# Nanobody replacements against a DUF5133 protein

The target is a DUF5133 domain-containing protein from an unclassified Streptomyces.

Target sequence: MLMAHPAVLSQLIDEYEALRALDAQNGGPRVQQRLADVAYTLCVSTGTRDVDAALVAARHRLPGARPEDDSVLVS

Starting nanobody, numbered sequentially along the chain: QLQLVESGGGLVQAGGSLRLSCTASGSAIIMGWFRQGPGKEREFVAYINWGTGSTYYADSVKGRFTISRDNAKNTLYLQMNSLKSEDTAVYYCAAIGKRGGIPIDVWGKGTRVTVSS

Every structure and every gain or loss in binding described here is computed, not measured.

## Candidate 1

Q: Binder N49 hydrogen-bonds to the backbone of target D14, while binder T55 has no steady contact. Should N49Y/T55R be considered a downgrade from the working design, here the starting nanobody?

A: Yes, a large predicted downgrade, so the working design stands. No reliable pose emerges. Tyrosine may be too bulky at position 49, but either replacement could be responsible.

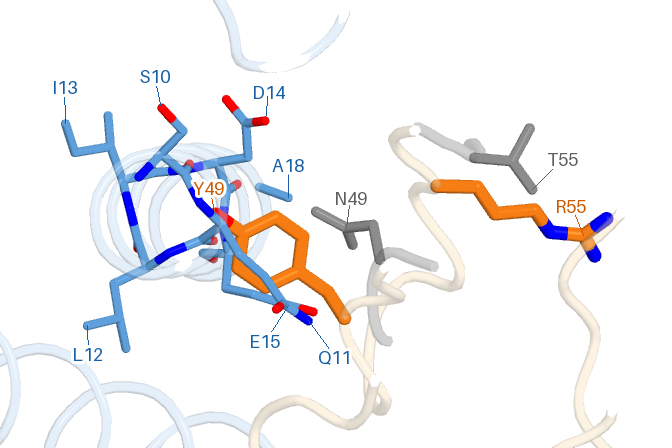
N49Y/T55R overlaid on the earlier pose near target D14 and E15, with old side chains gray, new ones orange and target residues blue. Dashes in these pictures mark polar contacts in a single prediction; only those that persist from model to model count as bonds in the text.

## Candidate 2

Q: Binder I30 rests against target V8, Q11, L12 and E15, and binder I96 against target M3 and T41. How does I30M/I96T fare against the working design?

A: It fares far worse in the prediction and cannot be placed reliably. Flexible methionine and polar threonine may fit these partly hydrophobic patches less snugly than isoleucine.

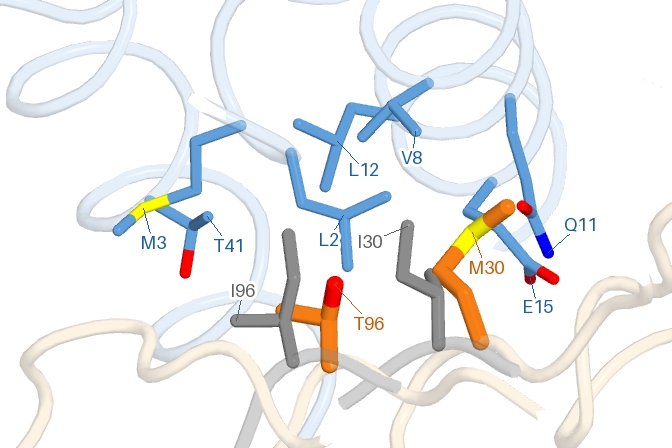
I30M/I96T on the earlier pose, near target M3, V8, L12 and T41.

## Candidate 3

Q: Binder A28 hydrogen-bonds through its backbone to target R34. Binder D105 touches target L2 and bonds to the L2 and M3 backbone. Would A28L/D105Y be expected to bind any differently?

A: Yes, it is predicted to bind much more weakly. The nanobody sits differently, its L28 without a steady partner and its Y105 against target A21. Losing a carboxylate suited to backbone amides plausibly contributes.

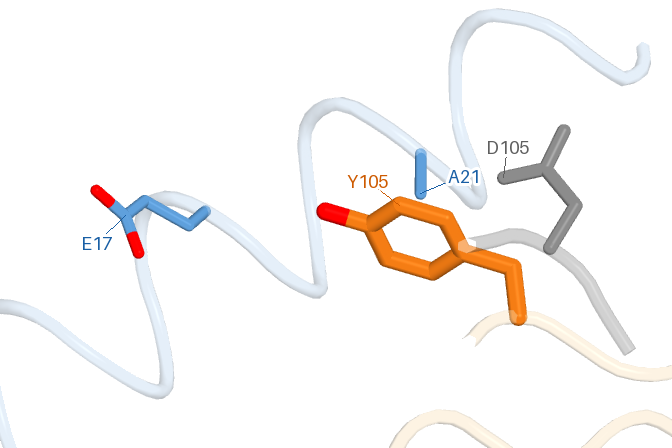
D105Y near target E17 and A21, with the old binder overlaid on the new pose.

## Candidate 4

Q: Binder Y47 touches target Q11 and hydrogen-bonds to D14. Binder W50 lies against target L19 and R34, its backbone bonding to E15. Would Y47V/W50L raise or lower predicted binding?

A: Lower it, most likely. In a shifted pose, V47 keeps only target Q11, and L50 merely grazes target R34. Binder F44 and N49 gain contacts, while binder A28 and I29 lose some. The smaller side chains probably cover the target less well.

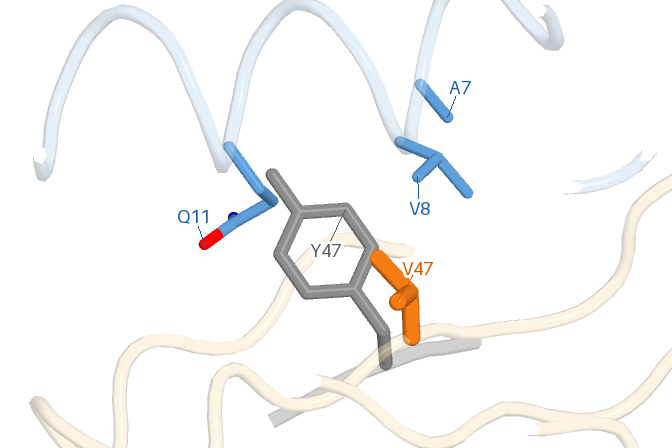
Y47V near target A7, V8 and Q11, with the old binder on the new pose.

## Candidate 5

Q: Binder Y47 contacts target Q11 and D14, and binder Y56 also leans on that aspartate. How would you characterize the effect of Y47E/Y56G?

A: Very unfavorable: predicted binding suffers, and the pose is uncertain. Glutamate may repel target D14, while glycine leaves no side chain to cover it.

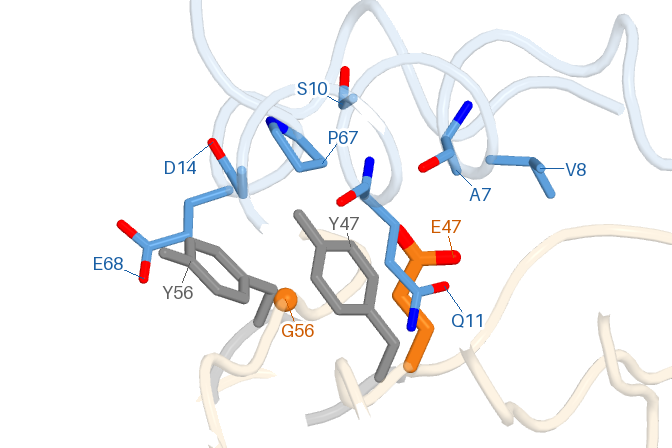
Y47E/Y56G on the earlier pose, near target S10, Q11 and D14.

## Candidate 6

Q: Binder I29 touches target D37 and V38, its backbone bonding to R34. Binder G101 just brushes target Y40. Would I29E/G101R be expected to bind less well than the working design?

A: Yes, much weaker binding is predicted. Repulsion between the new glutamate and target D37 is possible, but there is no dependable pose to support this.

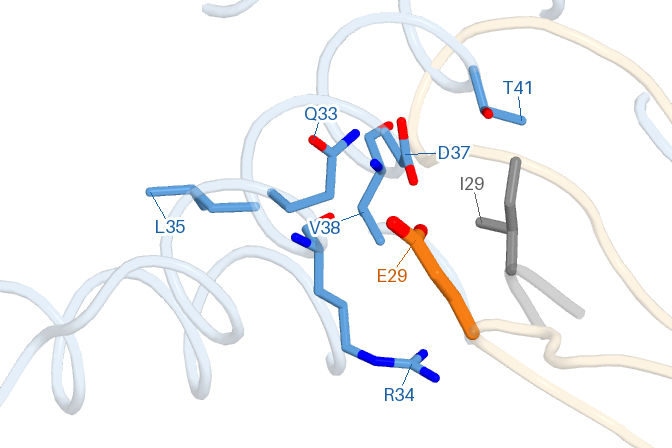
I29E on the earlier pose, near target R34, D37 and V38.

## Candidate 7

Q: Binder W50 contacts target E15, L19 and R34, and binder K98 forms a salt bridge with target D37. Is W50Q/K98T a downgrade from the working design?

A: Yes, a steep predicted downgrade. Q50 retains only the backbone bond to target E15, T98 makes no steady contact, and binder M31 loses its backbone bond to target Q11. Losing both aromatic surface and a charge pair is the likely cost.

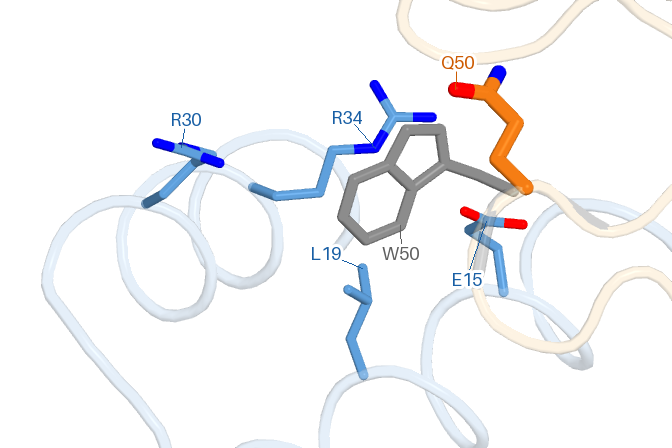
W50Q beside target E15, L19, R30 and R34.

## Candidate 8

Q: Binder Y47 and N49 both hydrogen-bond to target D14, and the tyrosine also touches target Q11. How does Y47F/N49Q fare?

A: It is predicted to fare far worse, with no trustworthy placement. Both replacements look conservative, yet removing a hydroxyl and lengthening an amide could disrupt hydrogen bonds that depend on precise geometry.

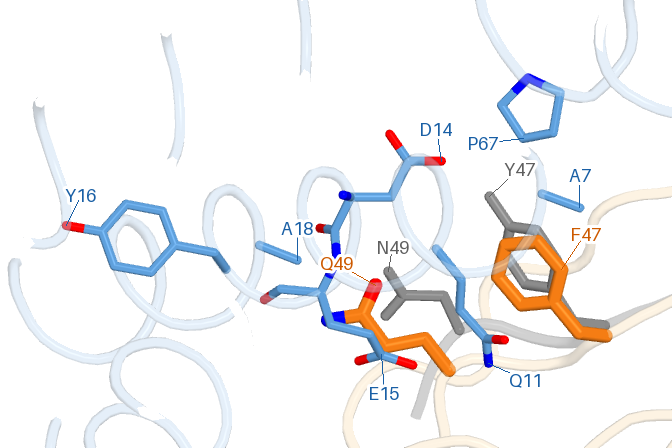
Y47F/N49Q on the earlier pose, near target Q11, D14 and E15.

## Candidate 9

Q: Binder P103 nestles among target M3, Y40, T41 and V44, while binder D105 holds the backbone of target L2 and M3. Would P103E/D105E change predicted binding?

A: Yes, computed binding is much weaker, and the pose is unresolved. A charge in proline's largely hydrophobic niche seems the likelier problem, although this pair does not isolate it.

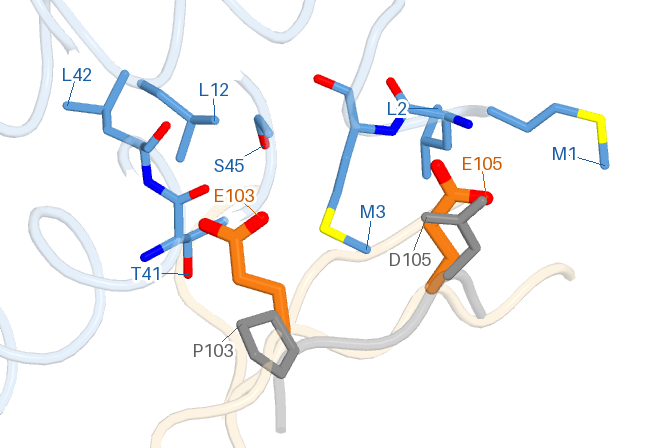
P103E/D105E on the earlier pose, near target L2, M3 and T41.

## Candidate 10

Q: Binder W50 meets target E15, L19 and R34, and binder D105 bonds to target L2 and M3. Would W50Y/D105E be expected to raise or lower binding?

A: Lower it, most likely. Y50 contacts target E15 and R34 but misses L19, and E105 touches target M3 without the backbone bonds. Binder A28, M31 and F34 also lose contacts. These scattered losses may add up to a looser fit.

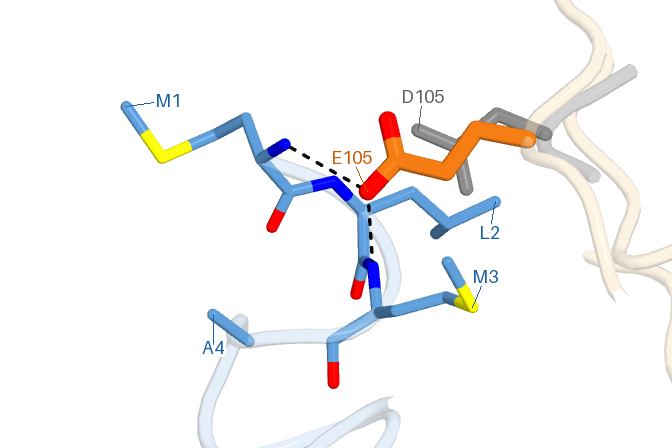
D105E beside target M1, L2, M3 and A4.

## Candidate 11

Q: Binder G51 skims target E15, and binder I96 sits against target M3 and T41. How would you characterize G51Y/I96A?

A: Unfavorable: modelled binding suffers greatly. In a different pose, Y51 has no steady partner and A96 meets target A18 and L22. Added bulk at 51 or lost hydrophobic contact at 96 may undermine the original arrangement.

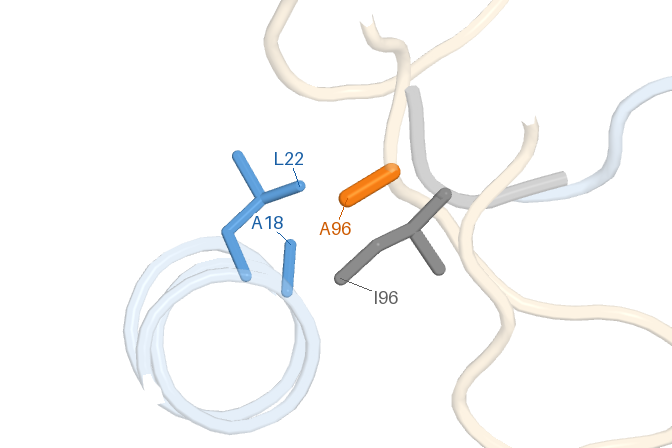
I96A near target A18 and L22, with the old binder on the new pose.

## Candidate 12

Q: Binder I29 contacts target R34, D37 and V38, and binder Y47 contacts target Q11 and D14. Would weaker binding be expected from I29H/Y47N?

A: No, better binding is predicted, and this becomes the working design. The pose shifts: H29 hydrogen-bonds to target E15, and N47 to target Q11 and the A7 backbone. Binder N49 and T52 also engage target E15, and binder F44 reaches target H5. The backbone bonds from binder A28 and M31 disappear, as does the contact of binder F34 with target V8.

The new polar network along the helix plausibly outweighs these losses. At position 47, asparagine offers a short, neutral hydrogen-bonding group that valine, glutamate and phenylalanine lack, though the credit belongs to the pair.

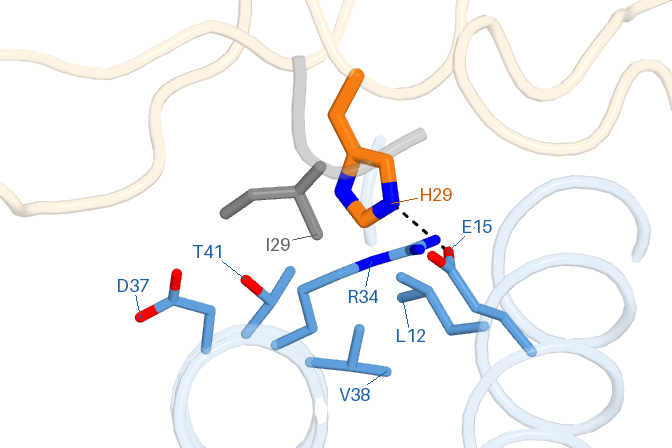
I29H with target L12, E15, R34, D37 and V38.

## Candidate 13

Q: Binder Y56 now lies against target S10 and Q11 and hydrogen-bonds to D14. Binder G101 still grazes target Y40. Should Y56F/G101A count as a downgrade?

A: Yes, a severe one by prediction, so neither replacement is kept. F56 touches target A7 instead, and A101 has no steady contact. Binder R99 gains target D37 and Y40, but binder P103 loses target M3, Y40 and T41. The missing hydroxyl may matter, or alanine may reshape the loop carrying the proline.

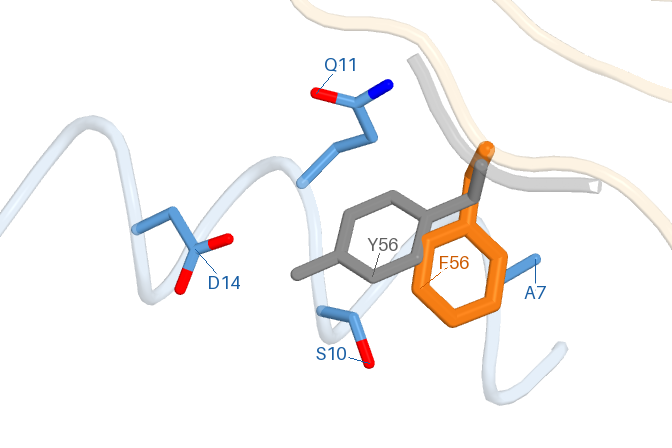
Y56F beside target A7, S10, Q11 and D14.

## Candidate 14

Q: Binder G101 lightly touches target Y40. Binder D105 rests on target M1 and L2 and bonds to the L2 and M3 backbone. How does G101D/D105E fare against the working design?

A: It fares better in the prediction, and both replacements are carried forward. D101 still only brushes target Y40, E105 keeps the backbone bonds and the contact with target L2, and binder I96 loses target V8. These contacts do not explain the gain. D105E also appears in two losing candidates, so its effect may depend on context or be masked by its partners.

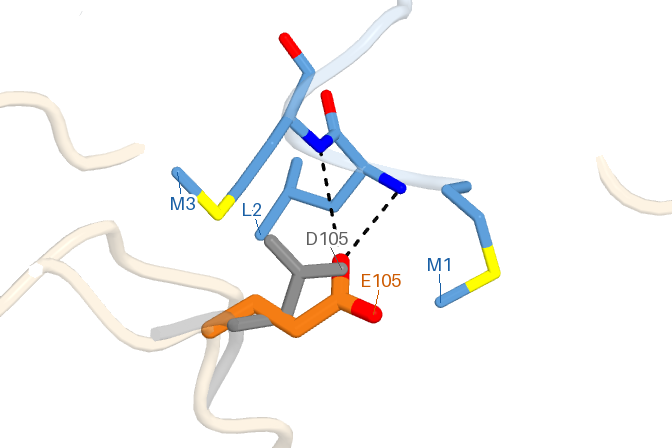
D105E beside target M1, L2 and M3.

## Candidate 15

Q: Binder N49 hydrogen-bonds to target E15, and binder Y56 engages target S10, Q11 and D14. Would N49A/Y56T be expected to bind any differently?

A: Yes, far more weakly by prediction, with no convincing pose. Alanine cannot make the side-chain bond, and threonine probably lacks tyrosine's reach.

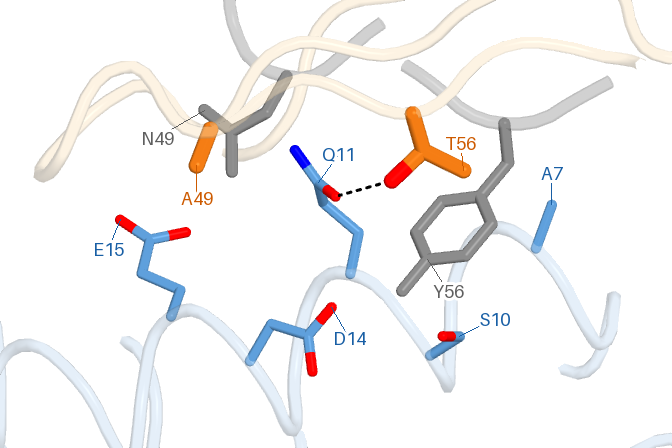
N49A/Y56T near target S10, Q11, D14 and E15.

## Candidate 16

Q: Binder I30 rests against target Q11 and L12, and binder Y56 against target S10 and Q11 while bonding to D14. Would I30Y/Y56S raise or lower expected binding?

A: Lower it sharply, most likely, so the working design stays. No reliable placement is found. Tyrosine may crowd position 30, while serine gives up the aromatic surface at 56.

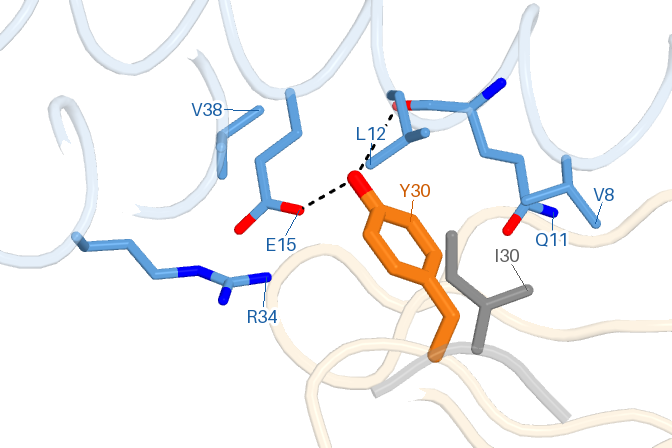
I30Y near target V8, Q11, L12 and E15.

## What this target wants from a binder

The best design overall carries I29H/Y47N/G101D/D105E. It is predicted to bind better than the start, with a confidently modelled interface.

Final sequence: QLQLVESGGGLVQAGGSLRLSCTASGSAHIMGWFRQGPGKEREFVANINWGTGSTYYADSVKGRFTISRDNAKNTLYLQMNSLKSEDTAVYYCAAIGKRGDIPIEVWGKGTRVTVSS

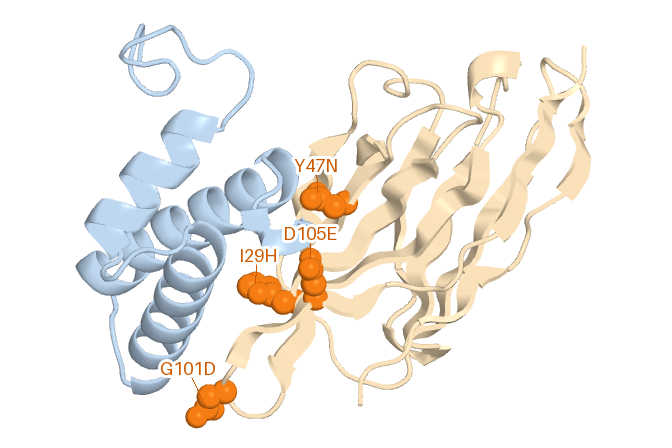
The final complex, with the target pale blue, the binder pale orange and the I29H/Y47N/G101D/D105E side chains as orange spheres.

Along the target helix from A7 to E15, the predictions favor hydrogen-bonding side chains: binder H29 and N49 for target E15, binder N47 and S54 for target Q11, and binder Y56 for target D14. Every candidate replacing that tyrosine is predicted to fare far worse.

They also favor hydrophobic contact, with binder I30 on target L12, binder F34, A94, I96 and W107 around target L2, and binder P103 among target M3, Y40, T41 and V44. An acidic side chain at binder 105 holds the backbone of target L2 and M3, with glutamate favored alongside binder D101. Binder K98 pairs with target D37. Binder W50 is retained, though it makes no steady contact in the final model.

The predictions disfavor added bulk at binder 30 or 49, smaller residues at 50, 56 or 96, glutamate at 29, 47 or 103, and tyrosine at 105. Because all replacements come in pairs, each preference at a single position remains an inference.